User: The target is a NadR/Ttd14 AAA domain-containing protein from Planctomycetota.

Target sequence: MRIAISGAQSTGKTTLAHALTEVLDHSRVEPEPFRVLKDRLNLVSGAHTMTPQHELALIKHNQGRLTAFRAGETVLFDRCALDALAHAEVARAAGNSEFTESWLDRLRIETNLALSKIELLLVVRIDPEVPLAEDGVRSTDVEYRILVDQKIAELAEGHPTAQEITGSRSERIDHVCALVEAMRPST

Starting minibinder: MLKRIEKMKKLLDEIGDNIYDKKISVKLAKEVEKELKILGKSLSSKAEFDYELTKFLIKYLKQAAKKDEIDFIRFLINMIKDSLNDIEKIVKAE

Co-folded model of the target and the binder:
Amino acid sequence: MRIAISGAQSTGKTTLAHALTEVLDHSRVEPEPFRVLKDRLNLVSGAHTMTPQHELALIKHNQGRLTAFRAGETVLFDRCALDALAHAEVARAAGNSEFTESWLDRLRIETNLALSKIELLLVVRIDPEVPLAEDGVRSTDVEYRILVDQKIAELAEGHPTAQEITGSRSERIDHVCALVEAMRPST
Amino acid sequence: MLKRIEKMKKLLDEIGDNIYDKKISVKLAKEVEKELKILGKSLSSKAEFDYELTKFLIKYLKQAAKKDEIDFIRFLINMIKDSLNDIEKIVKAE
Repeated sequence: MRIAISGAQSTGKTTLAHALTEVLDHSRVEPEPFRVLKDRLNLVSGAHTMTPQHELALIKHNQGRLTAFRAGETVLFDRCALDALAHAEVARAAGNSEFTESWLDRLRIETNLALSKIELLLVVRIDPEVPLAEDGVRSTDVEYRILVDQKIAELAEGHPTAQEITGSRSERIDHVCALVEAMRPST
Repeated sequence: MLKRIEKMKKLLDEIGDNIYDKKISVKLAKEVEKELKILGKSLSSKAEFDYELTKFLIKYLKQAAKKDEIDFIRFLINMIKDSLNDIEKIVKAE
């Protein structure tokens, strides 16, 4: 079973993914593509600094990870192609002219291909009760995070098994476990 | 164009075979870039995005080779080969 966890930066996705491996049998976490690639491809966050080539590279990397599936295994993907597409869409809306409509059309096609292989898409939202402005974080970074959060939620509406998960960590874990159990054949 | 794609894949394999020789790896990475520029003159617009991705990845391959970033060189070789395979599929379909 392939489960993806999408959400803006600092929404607890990685912590949730690892907590789920403690309760879901035969499970593992596949780390987020940006964490793997960021220092090596000089990836930067920000609507005016990212390029379509960066986002396509992230999506292609995610597509490759989806093929490393073993029978009986549950794989928890920390972000997926939807997250990369969301960043690209926000960059275009912010006026980044490198993201032409032709580039966005290609990124949408590749994202839809990747999403077709995911059985459960979990959407983690920014918690409105947690301050977004932290020490050393600029207001433009906070605004960008909010736009990405909104875009992920919007794009996820197009995915058949998208589920928004909220609440405490234990409530989110219980919710995900119930969703996974409901997807299993009765035996 | 298929012969040129195959030549580029062989050059990437040769980088892998010489991955601990920085001078050879840098030279071969530049040769892959040269072959891509020649290939790009013949590619149809259907391969535009795969060409641009390949060009982007080779830029970082050259930088990784100059910095002697062994694990990243291996990673980039694999991504570039995958991108060349996508170009090859488009070329064969034409």

All structures and outcomes here are computed predictions, with no experimental check. What do the binder mutations E69D and D82M do?

Model: Neither Glu69, in a loop, nor Asp82, on helix 4, has a steady target contact. The design comes out ahead in the prediction and becomes the incumbent. Asp69 forms a salt bridge with target Arg40, while Met82 grazes target Lys60 and Gly64. Either could account for the gain.

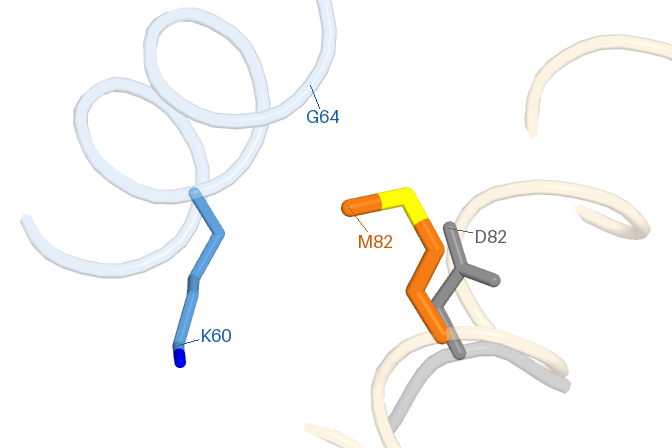
D82M near target Lys60 and Gly64, with the old side chain gray, the new one orange and target residues blue. Only one of the repeated predictions is pictured each time, with dashes for its possible hydrogen bonds; the text follows the consensus of the predictions, so the two can differ.

User: What about M8I, D69E and L76G?

Model: Asp69 pairs with target Arg40; Met8 and Leu76 have no lasting target contact. These mutations are predicted to weaken binding, and the binder cannot be placed reliably. Glycine may destabilize helix 4, and Glu69 may forfeit the salt bridge.

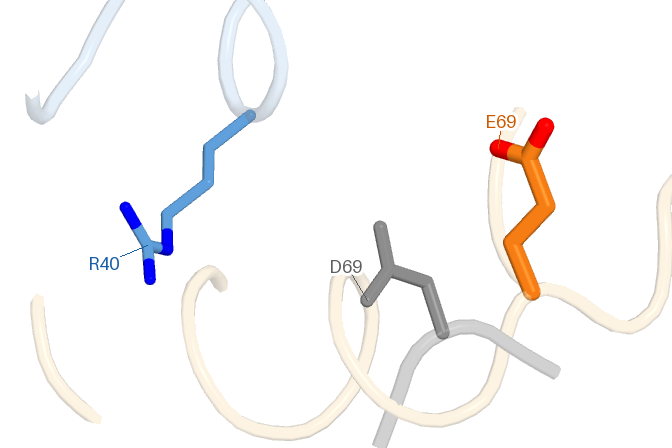
D69E beside target Arg40.

User: And L53Y, F56L and F72D?

Model: On helix 3, Leu53 rests against target Leu56 and Ala57, and Phe56 against target Gln53 and His54. Phe72, on helix 4, covers target Leu37, Arg40 and Leu41. The design falls far behind in the prediction, with no dependable binding geometry. Putting a charge against the target's leucines is one plausible cause, though the mutations are not separated.

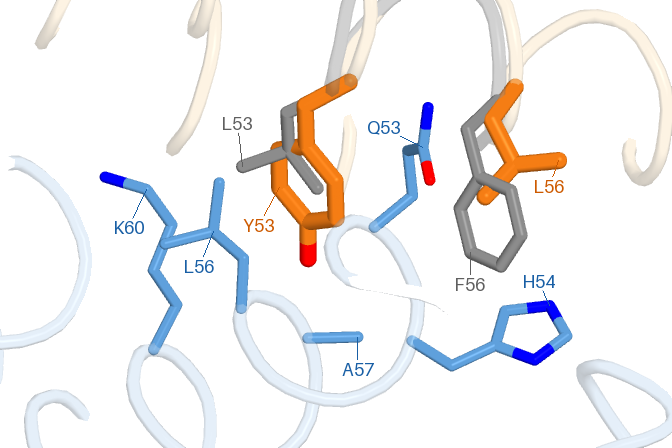
L53Y and F56L with target Gln53, His54, Leu56 and Ala57.

User: How do F49D, L53K and F56V fare?

Model: Phe49 lies against target Ser102, Trp103 and Arg106, while Leu53 and Phe56 cover the target helix from Gln53 to Ala57. Predicted binding weakens greatly, and the binder's position becomes uncertain. Introducing charges and shrinking a ring to valine probably strips away hydrophobic packing.

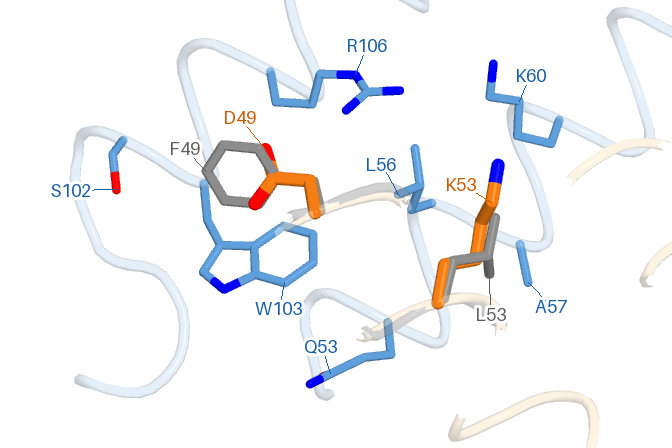
L53K and F49D, laid onto the earlier design's pose, near target Leu56, Ala57, Trp103 and Arg106.

User: What does L53Q do alone?

Model: Leu53 touches target Leu56 and Ala57. Replacing it puts the design behind in the prediction. Binder Gln53 hydrogen-bonds to the backbone of target Gln53 and still meets Leu56, but leaves Ala57. Binder Phe49 loses target Arg106, and binder Glu52 loses target Trp103. Meanwhile, binder Met82 settles against target Lys60, and binder Asp86 pairs with target Arg106 but nears the like-charged Glu110. The lost packing may outweigh the gains.

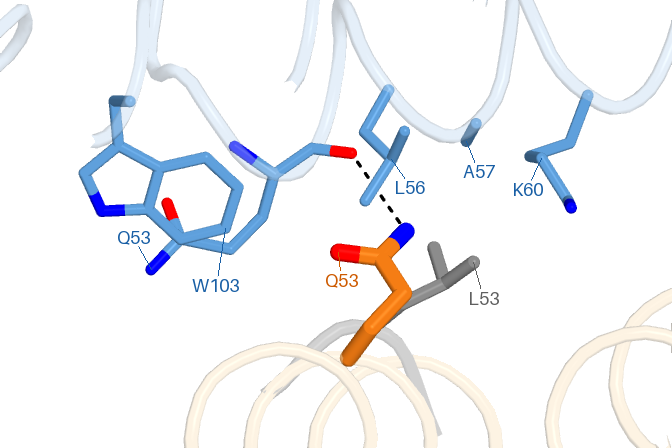
L53Q among target Gln53, Leu56, Ala57 and Trp103.

User: What happens with D69L?

Model: Asp69 holds the salt bridge to target Arg40. The mutation is predicted to strengthen binding and joins the incumbent. Leu69 lies against target Leu43, binder Tyr60 and Gln63 reach target Val44, and binder Lys67 hydrogen-bonds to the backbone of target Leu43. Engaging this nonpolar patch apparently more than repays the lost charge pair.

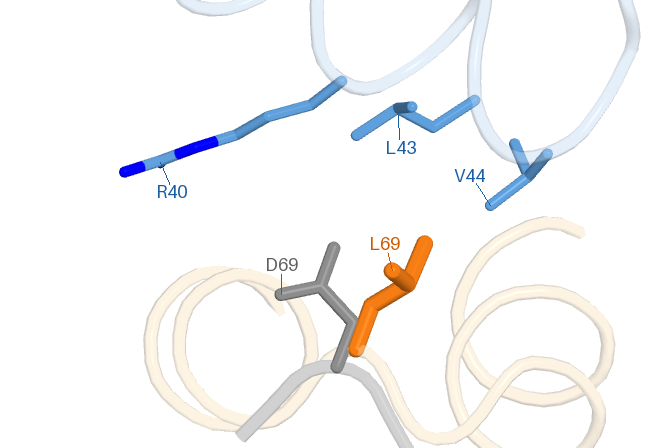
D69L with target Arg40, Leu43 and Val44.

User: And M79N?

Model: Met79, on helix 4, spans target Ala57, Lys60 and His61. This design comes out behind in the prediction, so methionine stays. Asn79 only brushes target His61, and binder Met82 loses its packing against target Lys60. The shorter, polar side chain seems to fill the space poorly in this setting.

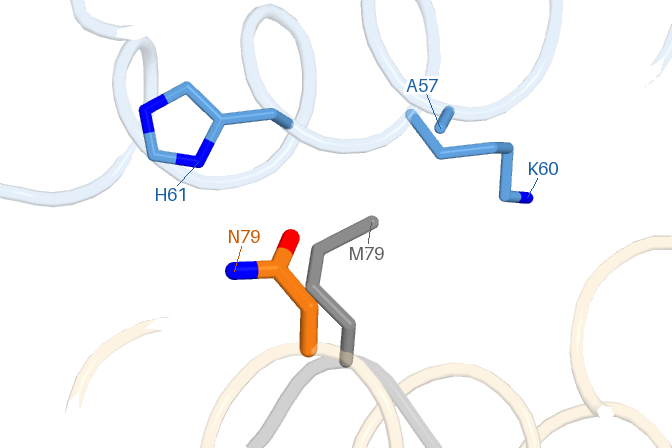
M79N near target Ala57, Lys60 and His61.

User: What about F49L, L53Q and L69D together?

Model: Phe49 contacts target Ser102, Trp103 and Arg106; Leu53 contacts target Leu56 and Ala57; Leu69 contacts target Leu43. The prediction puts this design ahead, and all three mutations carry forward. Leu49 keeps the same partners, binder Gln53 hydrogen-bonds to the backbone of target Gln53, and Asp69 regains target Arg40. Binder Asp86 adds a salt bridge to target Arg106, while the contacts with target Val44 go, as does binder Glu52's with Trp103. Since Gln53 and Asp69 each trail leucine in single comparisons, the benefit may come from Leu49 or from the combination.

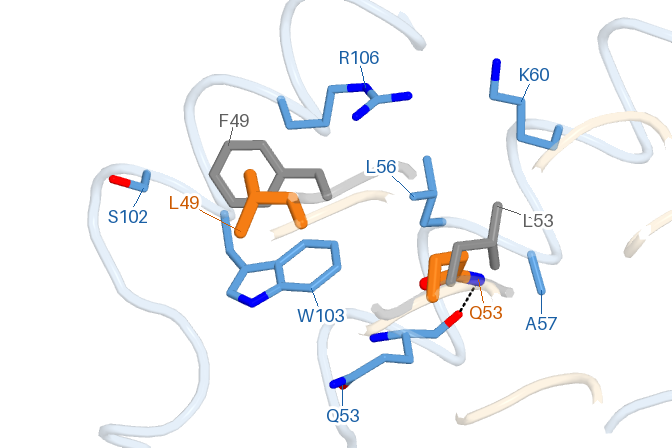
L53Q and F49L with target Gln53, Leu56, Ser102, Trp103 and Arg106.

User: How does Y60M compare?

Model: Tyr60, on helix 3, leans on target Leu41 and hydrogen-bonds to its backbone. Predicted binding is about unchanged, and the incumbent stays. Met60 only skims Leu41, and binder Asp69 loses its packing against target Arg40, suggesting these contacts contribute little.

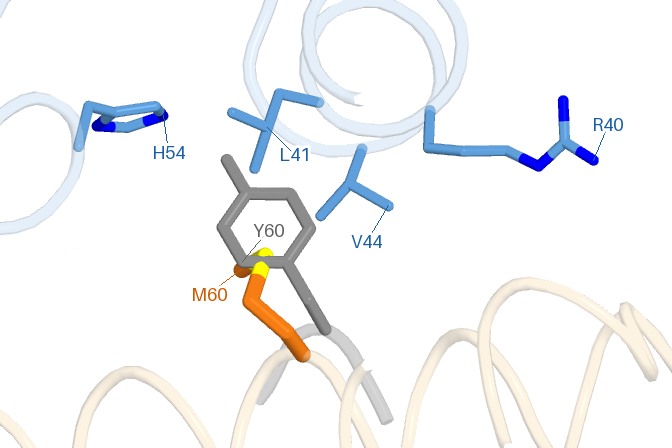
Y60M near target Arg40, Leu41, Val44 and His54.

User: And F56I?

Model: Phe56 sits against target Gln53 and His54. The mutation is predicted to weaken binding sharply. Ile56 retains only target Gln53, while binder Tyr60 now touches and hydrogen-bonds to target His54. That apparently cannot replace a broad, flat ring covering both residues.

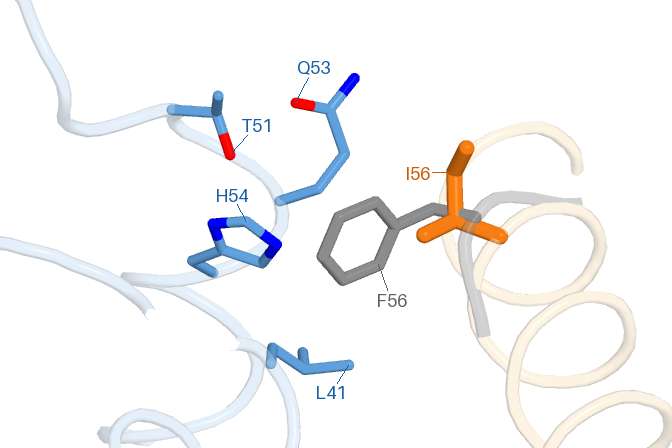
F56I with target Leu41, Thr51, Gln53 and His54.

User: What do Y60L, M79Q and K89A give?

Model: Tyr60 engages target Leu41, Met79 spans target Ala57, Lys60 and His61, and Lys89 has no steady target partner. The design comes out level in the prediction and is not kept. Leu60 grazes Leu41, Ala89 stays free of the target, and Gln79 touches target Ala57 and hydrogen-bonds to its backbone. That bond may offset the lost packing.

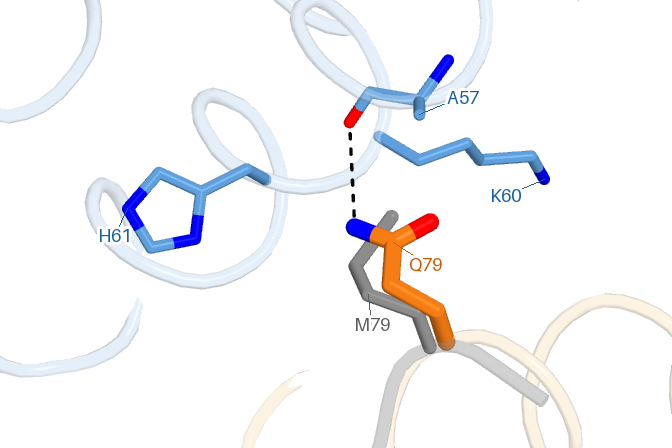
M79Q beside target Ala57, Lys60 and His61.

User: What about D50Y and Y60I?

Model: Asp50, on helix 3, forms a salt bridge with target Arg106, and Tyr60 meets target Leu41. The design lands far behind in the prediction, without a reliable docking arrangement. Because position 60 tolerates other replacements, trading the salt bridge for a bulky ring is the likelier cause, though isoleucine may also strain the helix.

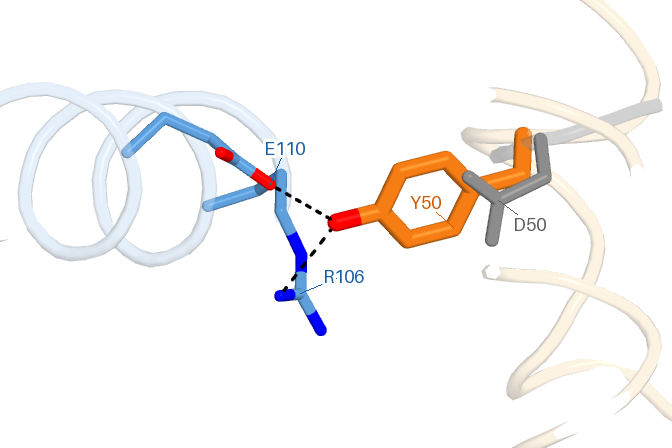
D50Y near target Arg106 and Glu110.

User: What does M79N do on the current incumbent?

Model: Met79 still contacts target Ala57, Lys60 and His61. Here the mutation is predicted to strengthen binding, and it is kept. Asn79 rests on target Ala57 and hydrogen-bonds to its backbone, a bond absent from the earlier M79N design. The intervening mutations at binder positions 49, 53 and 69 may seat the helix differently. Gln79 makes such a bond in a design with no net gain, so side-chain length may matter too.

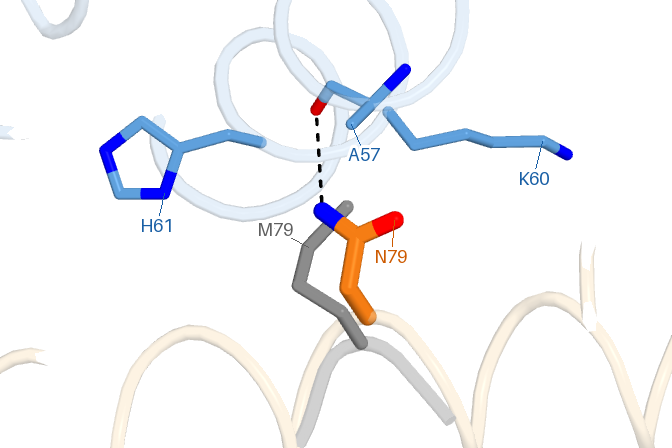
M79N with target Ala57, Lys60 and His61.

User: And D13N, Y60L and K89A?

Model: Tyr60 now touches target Leu41 without the hydrogen bond; Asp13 and Lys89 make no steady target contact. The prediction is essentially a tie, so the incumbent stands. None of the new residues holds on to the target, which suggests Tyr60's contact is dispensable.

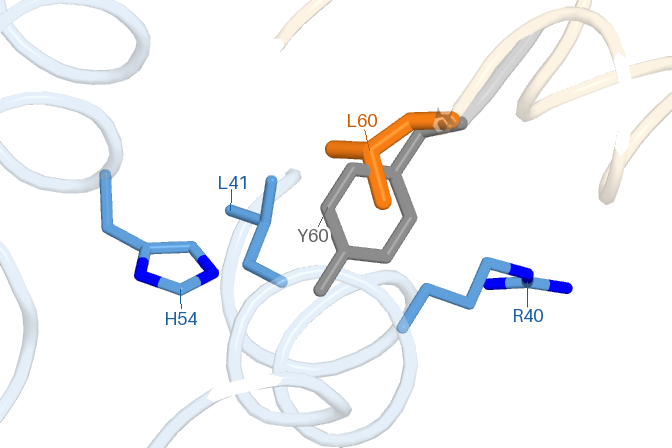
Y60L near target Arg40, Leu41 and His54.

User: How about Y60L by itself?

Model: Tyr60 leans on target Leu41. Predicted binding hardly changes, and tyrosine stays. Leu60 meets target Val44 instead, plausibly an even exchange of nonpolar contacts.

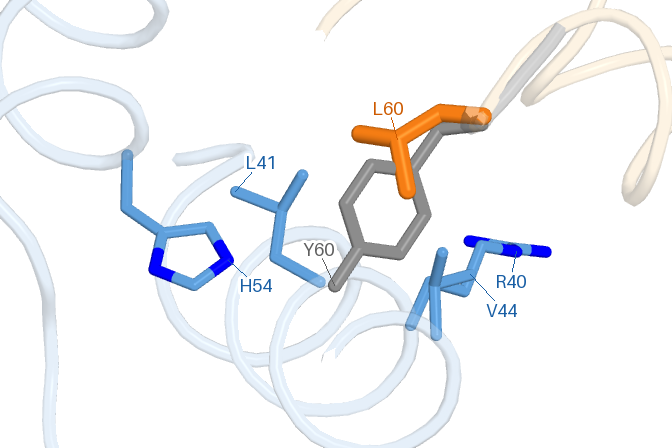
Y60L with target Arg40, Leu41, Val44 and His54.

User: What happens with F72L, F75Y and D86E?

Model: All lie on helix 4. Phe72 covers target Leu37, Arg40 and Leu41, and Phe75 meets target Leu37 and His61. Asp86 pairs with target Lys60 and Arg106, near Glu110. The design comes out far behind in the prediction, and its placement is unresolved. Although each mutation is conservative, a smaller side chain, an added hydroxyl or a longer acid could each spoil a close fit.

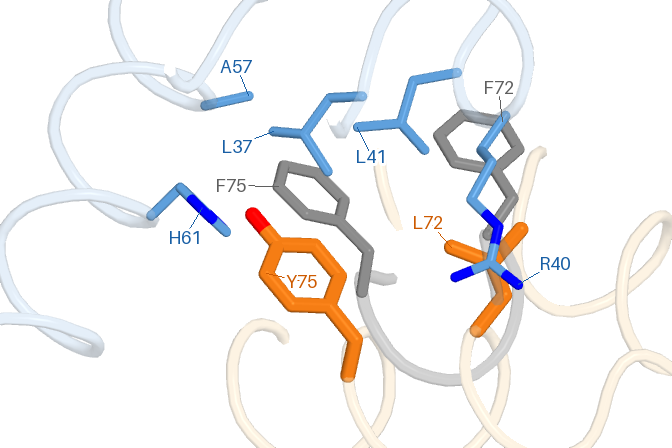
F75Y and F72L among target Leu37, Arg40, Leu41 and His61.

User: And D13N, S42E and Y60L?

Model: Asp13 and Ser42, on helices 1 and 2, lack steady target contacts, while Tyr60 touches target Leu41. The design draws level in the prediction and is not adopted. Leu60 takes over the Leu41 contact, and Asn13 and Glu42 gain no partners, which probably explains the indifference.

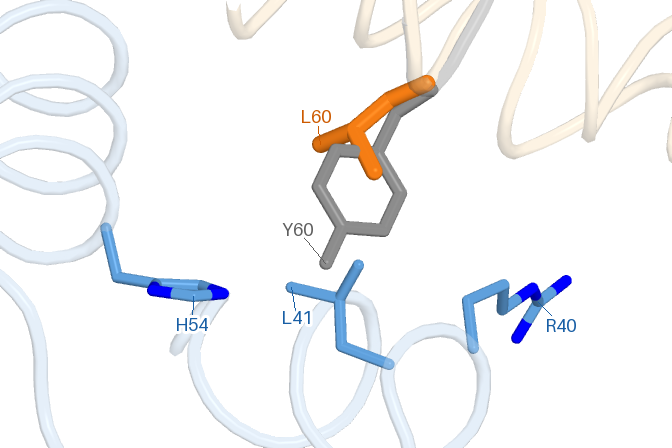
Y60L beside target Arg40, Leu41 and His54.

User: Which design is best overall?

Model: The incumbent, carrying F49L, L53Q, E69D, M79N and D82M, comes out far ahead of the start in the prediction, with a confidently modelled interface.

Final sequence: MLKRIEKMKKLLDEIGDNIYDKKISVKLAKEVEKELKILGKSLSSKAELDYEQTKFLIKYLKQAAKKDDIDFIRFLINNIKMSLNDIEKIVKAE

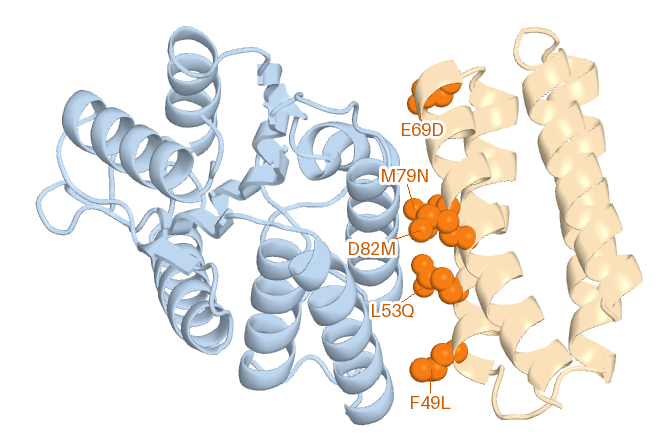
The whole final complex, with the target pale blue, the binder pale orange and side chains that differ from the start as orange spheres.

User: What does this target want from a binder?

Model: The predictions favor hydrophobic packing from binder helices 3 and 4, supported by acids facing the target's basic residues. The clearest preference is phenylalanine at binder position 56, against target Gln53 and His54. Binder Phe72 and Phe75, around target Leu37, also appear important, though they change only alongside other residues. Leucine suffices at binder position 49, against target Trp103, and binder Met82 covers target Lys60.

Binder Asp50 pairs with target Arg106, Asp86 with target Lys60 and Arg106, and Asp69 with target Arg40, although leucine at 69 leads in a direct comparison, reaching target Leu43. Binder Gln53 and Asn79 offer amides to the target backbone, but their value depends on context, since each falls behind when introduced alone into an earlier incumbent.

Binder position 60 accepts tyrosine, methionine or leucine, and the mutations at 13, 42 and 89 show no evident effect. The predictions disfavor isoleucine at 56, along with combinations that put charges at 49, 53 or 72, remove Asp50, reshape Phe72 and Phe75, or place glycine in helix 4.